A tryptophan lies among tyrosines, asparagines and many acidic side chains at this mostly helical site. The target is a large polyvalent protein associated domain-containing protein from Bacillota, possibly just one domain of it, and the binder is an 85-residue minibinder.

Target sequence: MPEKYLRVTMPDGCKWDVPAKVIAEDRAKYYAAADPDTTYEEEFEFTMGNDFELKDWSGNNMNWDEVKDYAEKAILPDPVIDWEEGWVDGEKEVIEK

Starting binder: MSLREALERLRRARREAAREGKRAEREGRLPFRAAREEALRRRAEKLLASEGFRRLLRRFGIDPEENPEYVNGEILYAKLARRLA

Predicted complex (target, then binder):
Amino acid sequence: MPEKYLRVTMPDGCKWDVPAKVIAEDRAKYYAAADPDTTYEEEFEFTMGNDFELKDWSGNNMNWDEVKDYAEKAILPDPVIDWEEGWVDGEKEVIEK
Amino acid sequence: MSLREALERLRRARREAAREGKRAEREGRLPFRAAREEALRRRAEKLLASEGFRRLLRRFGIDPEENPEYVNGEILYAKLARRLA
């Protein structure tokens, strides 16, 4: 089965993938300790199956420092570039080095 | 007050508490999770003081006086969010 990830886009445009289980484990641990009416297993499965809760818990309850060691930098395909159009239309500057 | 409105108020409180926690950590006052939990508790208490909010909770069989854990804004959110799903 493919693993589920939460992908975040950082201000520099780079994307990072955090395994969803890291977020779901954190949420489940919290509620199992805090709420006597639920269990770790119930909350883990709920979170893994709920994209909104994955995003919400990660953003509101977890710091980057807590997930960064699990994050994988996404390797995206190179953009498709029309090199000839870019050469013709691109702004050019003559510089010295 | 509708269930959707109550959930939106709780979601806003959770977002604002997270921002407050980040500020407190950045300023060296408290670790992020401690500061966020304190901020959320204060905000949830204000919501629980609302008669409309309390009437909604009673409609769904949620009684904060019988369940002191519910003053924790995360548990309150989780209970209401499950009713909408």
């Amino acid at each position: 089965m493919p693993e589920k990830y939460l992908r975040v886009t950082m201000p520099d445009g780079c994307k990072w993938d955090v395994p969803a289980k890291v977020i779901a484990e954190d949420r489940a641990k919290y509620y199992a300790a805090a709420d006597p009416d639920t269990t770790y297993e119930e909350e883990f499965e709920f979170t893994m199956g709920n994209d909104f809760e994955l995003k919400d818990w990660s953003g509101n309850n977890m710091n980057w420092d807590e997930v960064k060691d699990y994050a994988e930098k996404a390797i995206l395909p190179d953009p498709v570039i029309d090199w000839e159009e870019g050469w013709v239309d691109g702004e050019k500057e003559v510089i010295e080095k | 007050m509708s269930l959707r409105e109550a959930l939106e108020r709780l979601r806003r409180a959770r977002r604002e508490a997270a921002r407050e926690g980040k500020r407190a950590e950045r300023e060296g006052r408290l670790p992020f999770r401690a500061a966020r939990e304190e901020a959320l508790r204060r905000r949830a208490e204000k919501l629980l003081a609302s008669e409309g909010f309390r009437r909604l909770l009673r409609r769904f069989g949620i009684d904060p006086e019988e369940n002191p854990e519910y003053v924790n804004g995360e548990i309150l959110y989780a209970k209401l969010a499950r009713r909408l799903a």

All structures and binding changes here are computed, not measured. Each round makes substitutions in the binder, starting from the best design so far, and is compared with that design.

## Round 1: I75K

Would you keep the I75K variant or drop it?

Result: Drop it; predicted binding suffers. In the binder's helix 4, I75 rests against the target's A34 and D35. Lysine still touches A34 and hydrogen-bonds to its backbone, but loses D35 despite their opposite charges. A branched nonpolar side chain may fit this spot better.

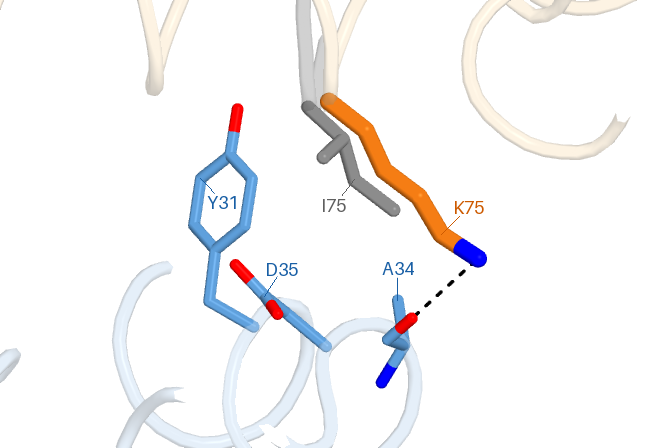
I75K near the target's Y31, A34 and D35, with the old side chain gray, the new one orange and target residues blue. In every panel, a dashed line is a polar contact in that particular model; the description keeps to bonds found in a majority of the models.

## Round 2: K22N/A78Y

Is K22N/A78Y an upgrade over the best design so far?

Result: Yes, it is a predicted upgrade, and both substitutions carry forward. In helix 1, asparagine preserves the lysine's hydrogen bond to the target's N63. In helix 4, alanine touches only the target's Y31, whereas tyrosine also reaches D35 and hydrogen-bonds to E43. That wider reach may help, but neither substitution is tested alone.

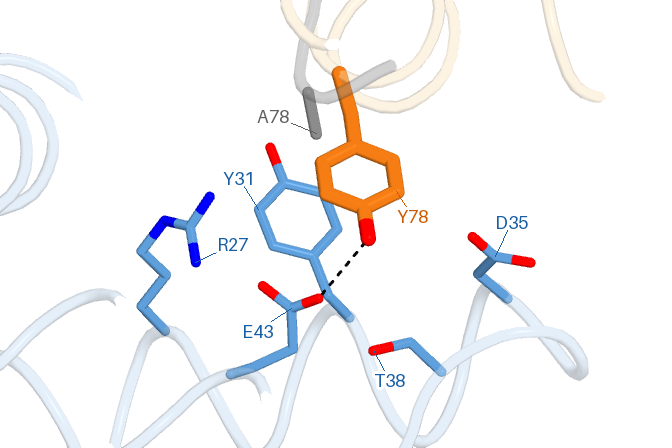
A78Y with the target's R27, Y31, D35, T38 and E43.

## Round 3: F32R/Y77T

True or false: F32R/Y77T would boost predicted affinity.

Result: False; it falls sharply, and the pair is dropped. Before the change, F32 in helix 2 lies across the target's N61, M62, N63 and E66, while Y77 in helix 4 grazes the target's F52 and D56. The variant cannot be placed reliably on the target. Losing the broad phenylalanine surface is a plausible cause, though Y77T may contribute.

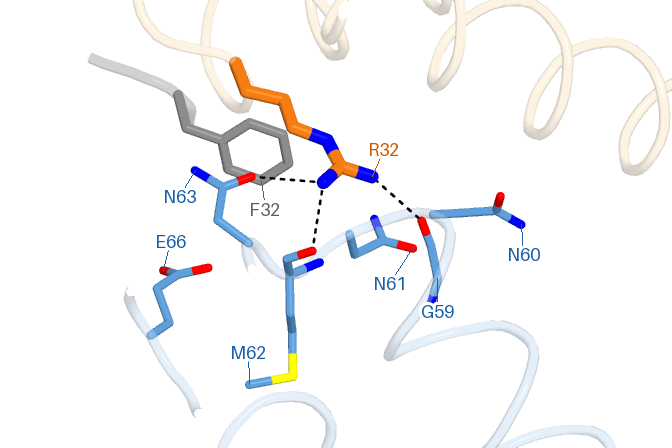
F32R beside the target's G59 through N63 and E66.

## Round 4: A18L/Y78R

Does A18L/Y78R improve, impair or maintain binding?

Result: It likely maintains predicted binding, and is not adopted. Leucine in helix 1 extends the alanine's contact with the target's N60 to N61. Arginine at 78 keeps the tyrosine's contact with the target's Y31 and forms salt bridges with D35 and E43, but approaches the positive R27. The binder's K79 also loses its bridge to the target's D35, so gains and costs may cancel.

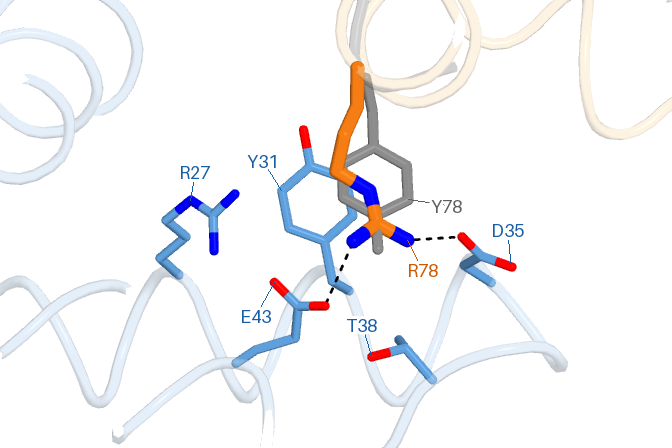
Y78R among the target's R27, Y31, D35, T38 and E43.

## Round 5: R14E

Will R14E let the binder engage the target more strongly?

Result: No, less strongly in the model, so arginine stays. From helix 1, R14 forms a salt bridge with the target's D56, touches N60 and hydrogen-bonds to N61. Glutamate keeps only the N60 contact and puts a negative charge near D56. Trading attraction for repulsion probably explains the loss.

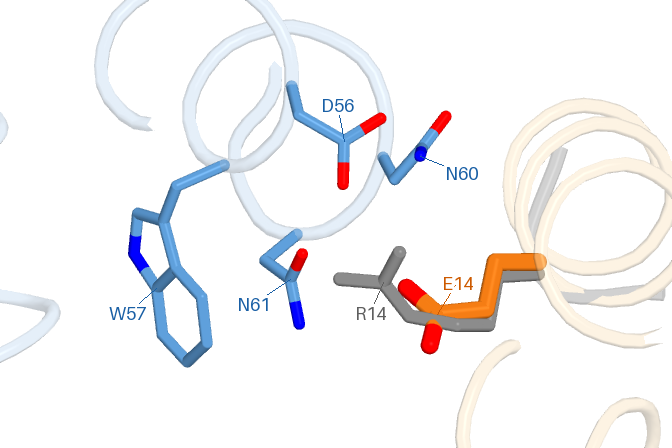
R14E with the target's D56, W57, N60 and N61.

## Round 6: R14A/E74L

Does R14A/E74L gain or lose affinity?

Result: It loses a great deal of predicted affinity and is discarded. In helix 4, E74 nestles against the target's Y30, Y31 and W57, hydrogen-bonding to Y31 and N61. Neither leucine nor alanine can make side-chain hydrogen bonds, so both E74's and R14's links to the target's N61 are forfeited. No dependable binding arrangement emerges, and the blame cannot be divided.

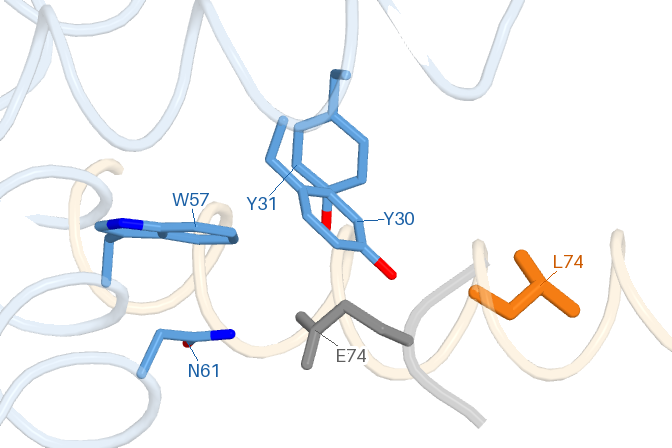
E74L near the target's Y30, Y31, W57 and N61, with the variant laid onto the earlier design's pose.

## Round 7: A18Q/R33W

Should A18Q/R33W be kept or dropped?

Result: Drop it; predicted binding suffers badly. The binder's small A18 sits against the target's N60, and R33 in helix 2 forms salt bridges with the target's D26 and E66. The variant's position on the target is uncertain. A bulky, neutral tryptophan cannot pair with those acids, a likely cost, although the glutamine may also matter.

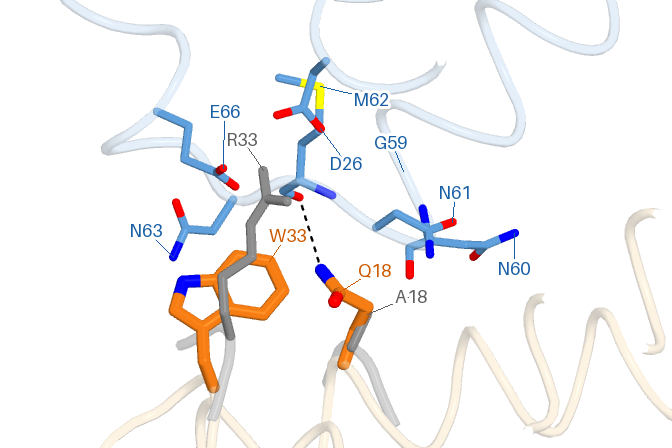
R33W and A18Q with the target's D26, G59 through N63, and E66.

## Round 8: R36F

Is R36F an upgrade for binding?

Result: No, it is a large predicted downgrade, and arginine stays. R36 in helix 2 lies along the target's N60 and N61 and hydrogen-bonds to the N60 backbone. Phenylalanine touches both residues but cannot donate that bond. Covering this polar patch is apparently not enough.

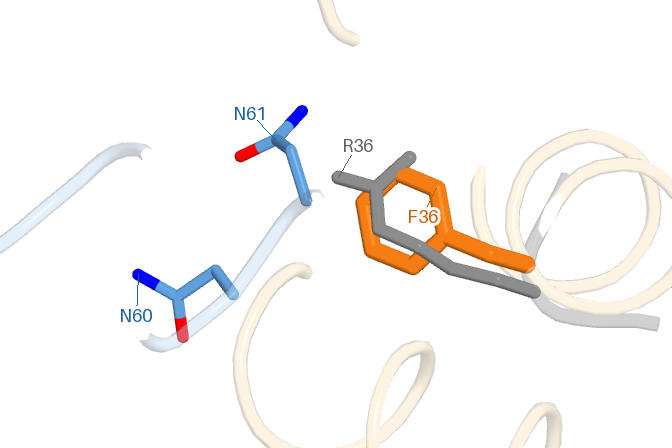
R36F beside the target's N60 and N61.

## Round 9: R11I

True or false: R11I would raise predicted affinity.

Result: True, it goes up, and I11 carries forward. In helix 1, R11 leans on the target's F52 without a salt bridge. Isoleucine only brushes the target's F52, D56 and N60, while the binder's Y77 gains a hydrogen bond to the target's E53. A nonpolar side chain may suit the nearby ring, but such light contacts do not fully explain the gain.

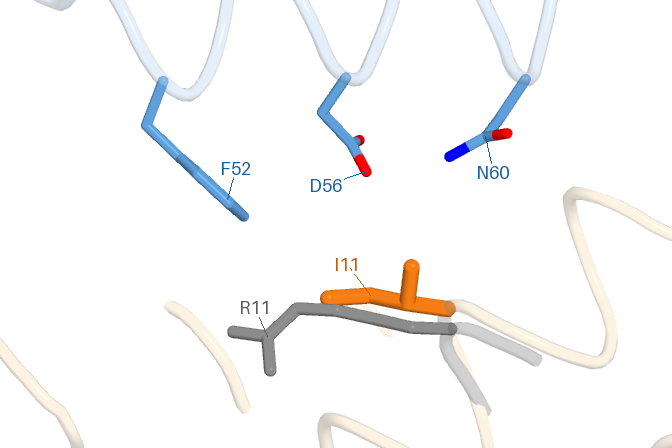
R11I with the target's F52, D56 and N60.

## Round 10: R33K/Y78A

Would you expect R33K/Y78A to improve, impair or maintain binding?

Result: It greatly impairs predicted binding and is set aside. Lysine retains the arginine's salt bridges to the target's D26 and E66 and its hydrogen bond to the N61 backbone. Alanine at 78 still touches the target's Y31 but gives up D35 and E43. Those losses are an easy suspect, yet lysine also offers a different bonding geometry from arginine, and the two effects are not separated.

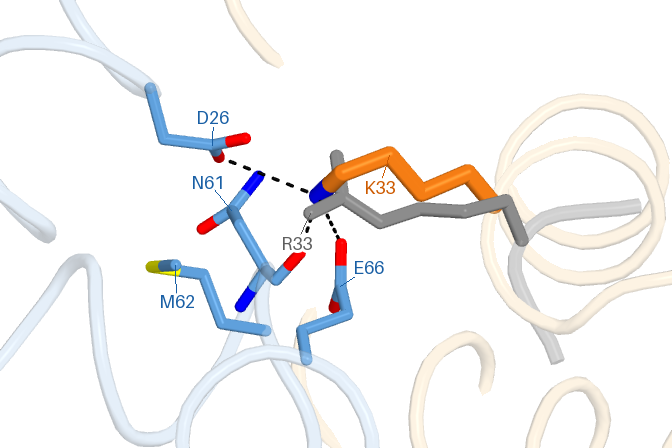
R33K with the target's D26, N61, M62 and E66.

## Round 11: F32N

Will F32N give the binder a stronger hold?

Result: No, a far weaker one is predicted, so phenylalanine stays. Its ring covers the target's N61 through N63 and E66, whereas asparagine finds no lasting partner. The binder shifts, and its R15 replaces R14 in pairing with the target's D56. This lone substitution suggests that the ring helps seat the whole binder.

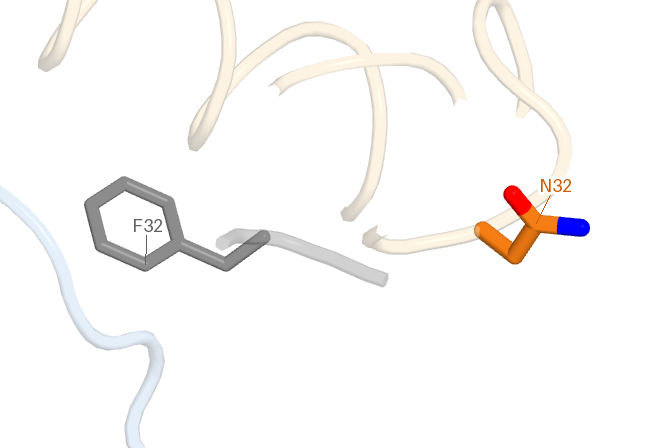
F32N, with the old binder laid onto the new pose and no target residue close enough to draw.

## Round 12: E74V

Is affinity gained or lost with E74V?

Result: Much predicted affinity is lost, and glutamate stays. Valine still touches the target's Y30, Y31 and W57, and its backbone hydrogen-bonds to Y31, but glutamate's side-chain bonds are gone. The binder's R14 also loses its bond to the target's N61. Despite its aromatic surroundings, position 74 seems to need a polar tip that reaches that asparagine.

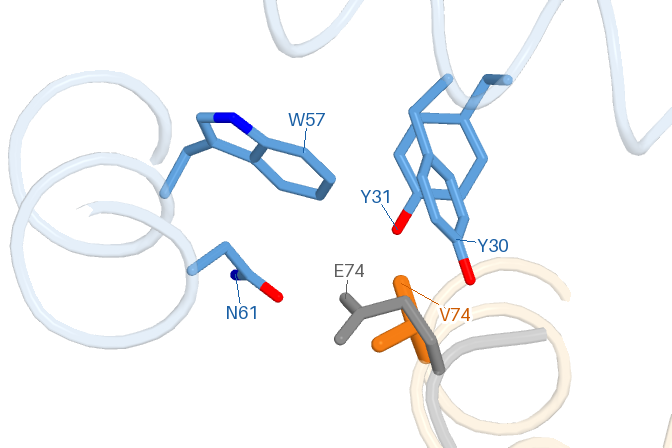
E74V among the target's Y30, Y31, W57 and N61.

## Round 13: I11T/R33F

Would you keep I11T/R33F or drop it?

Result: Drop it; predicted binding is far worse. Threonine loses the isoleucine's light contacts around the target's F52. Phenylalanine at 33 settles against the target's Y30, abandoning the arginine's bonds to D26, E66 and the N61 backbone. The missing salt bridges probably matter, though both positions lose contacts.

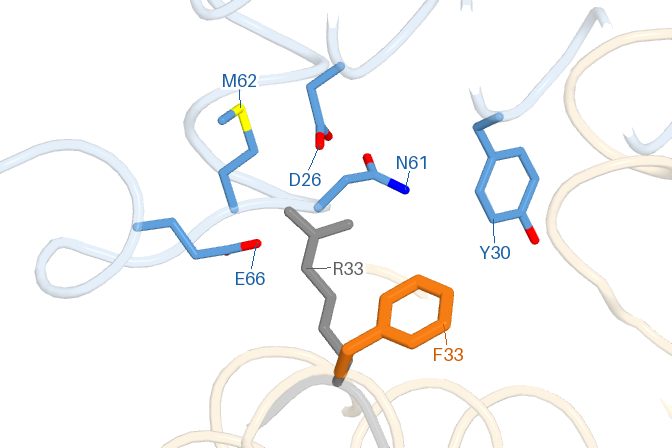
R33F with the target's D26, Y30, N61, M62 and E66.

## Round 14: R33H/L48A

Is R33H/L48A an upgrade over the best design so far?

Result: No, it is a predicted downgrade and is not kept. Histidine, shorter than arginine and mostly neutral, hydrogen-bonds to the target's E66 but forms no salt bridge there or with D26. Position 48 in helix 2 has no persistent target contact as leucine or alanine, making R33H the likelier cause.

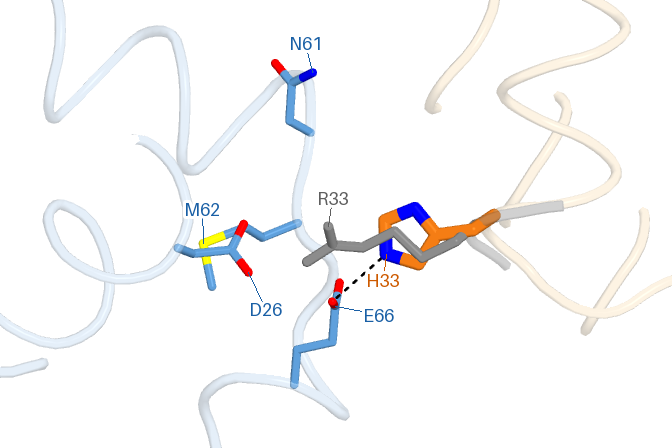
R33H near the target's D26, N61, M62 and E66.

## Round 15: E25Q/Y78G

True or false: E25Q/Y78G would boost predicted affinity.

Result: True, it rises, and both substitutions carry forward. In helix 1, E25 hydrogen-bonds to the target's N63 but sits near the similarly charged D65. Neutral glutamine bonds to both. Glycine at 78 surrenders the tyrosine's side-chain contacts and makes a backbone hydrogen bond to the target's Y31, while the binder's K79 gains a salt bridge to the target's D37.

Relieved repulsion and a closer fit may both contribute. Evidently a large side chain at 78 is not essential, which casts more suspicion on R33K in round 10.

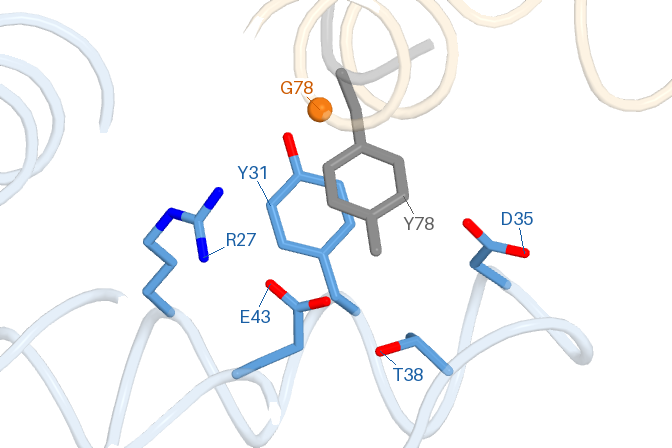
Y78G with the target's R27, Y31, D35, T38 and E43.

## Round 16: R14Y/A85W

Estimate whether R14Y/A85W improves, impairs or maintains binding.

Result: It severely impairs predicted binding and is dropped. At the binder's C-terminus, tryptophan extends the alanine's contact with the target's F46 to F52 and E53, hydrogen-bonding to the latter. Tyrosine at 14 touches the target's N60 but loses the arginine's bonds to D56 and N61. That loss echoes R14E, though the tryptophan could also be harmful.

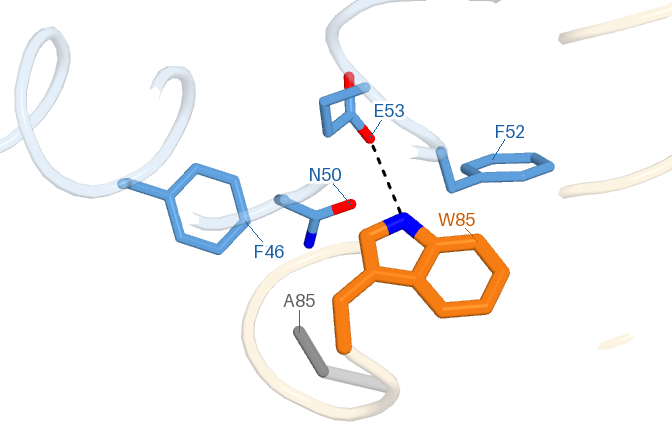
A85W beside the target's F46, N50, F52 and E53.

## Round 17: R4E/L48A

Will R4E/L48A let the binder engage more strongly?

Result: No, about as strongly in the model, and neither is adopted. Position 4 in helix 1 and position 48 have no lasting target contact before or after. A few hydrogen bonds change elsewhere without apparent net effect. Tolerance of L48A here supports R33H as the problem in round 14.

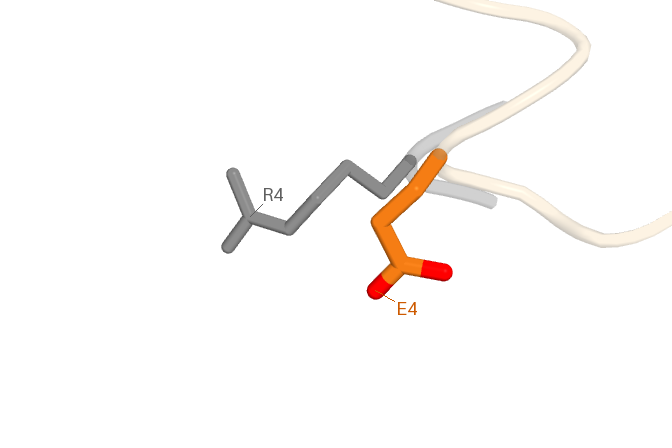
R4E, with no target residue close enough to draw.

## Round 18: R33Q/R82L

Does R33Q/R82L gain or lose affinity?

Result: It loses predicted affinity, so both arginines stay. Glutamine at 33 hydrogen-bonds to the target's E66 and N61 backbone but cannot form salt bridges with D26 and E66. Leucine at 82, in helix 4, keeps contact with the target's F46 but loses the bridges to E42 and E43. Removing positive charge from either acidic patch could explain the decline.

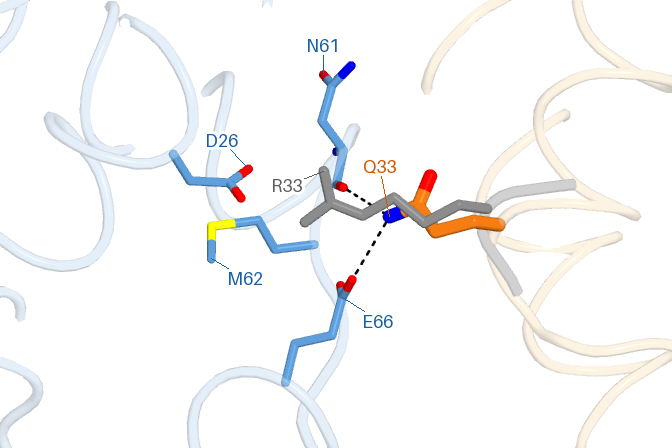
R33Q with the target's D26, N61, M62 and E66.

## Round 19: N72Q/E74M

Would you keep N72Q/E74M or drop it?

Result: Drop it; predicted binding falls steeply. The binder's loop residue N72 hydrogen-bonds to the target's Y30, while E74 contacts the target's Y30, Y31, W57 and N61. Neither replacement holds a steady contact, and the binder shifts, bringing its Y77 against the target's Y30 and Y31. Losing the glutamate's polar tip fits the E74V result, although N72Q may add to the damage.

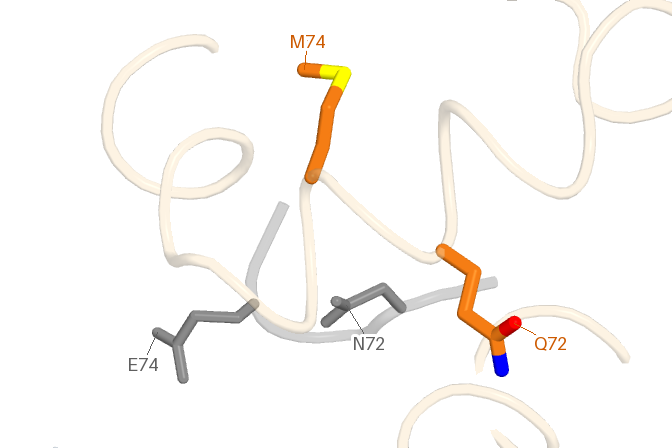
E74M and N72Q, with the old binder laid onto the new pose and no target residue close enough to draw.

## What this target wants

The best design overall comes from round 15 and differs from the start by R11I/K22N/E25Q/A78G. It is predicted to bind far better, with a confidently modelled interface.

Final binder: MSLREALERLIRARREAAREGNRAQREGRLPFRAAREEALRRRAEKLLASEGFRRLLRRFGIDPEENPEYVNGEILYGKLARRLA

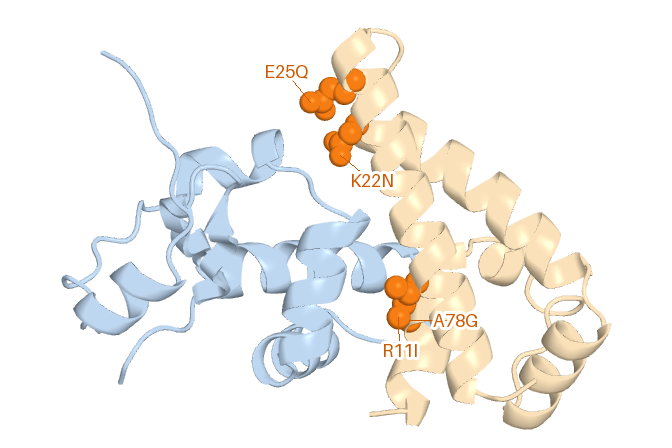
The whole final complex, with the target pale blue, the binder pale orange and side chains that differ from the start as orange spheres.

The predictions favor a binder that surrounds the target's N60 and N61. Single substitutions support four positions there: R14 to pair with the target's D56, an aromatic F32 to cover N61 through N63, R36 to bond to the N60 backbone, and E74 to reach N61 beside the target's aromatic rings.

They also favor arginine at 33, facing the target's D26 and E66. Every replacement fares worse, even lysine, though each comes with a second substitution. The binder's K79 and R82 meet further acidic patches, but their individual worth is untested.

Around this core, the predictions prefer isoleucine at 11 and 75. Neutral amides at 22 and 25, near the target's N63, and glycine at 78 appear in favored pairs, with their separate effects unresolved.

The modelled results argue against placing negative charge beside the target's acids, shrinking F32 to a small polar residue, or trading the central hydrogen bonds for nonpolar contact alone.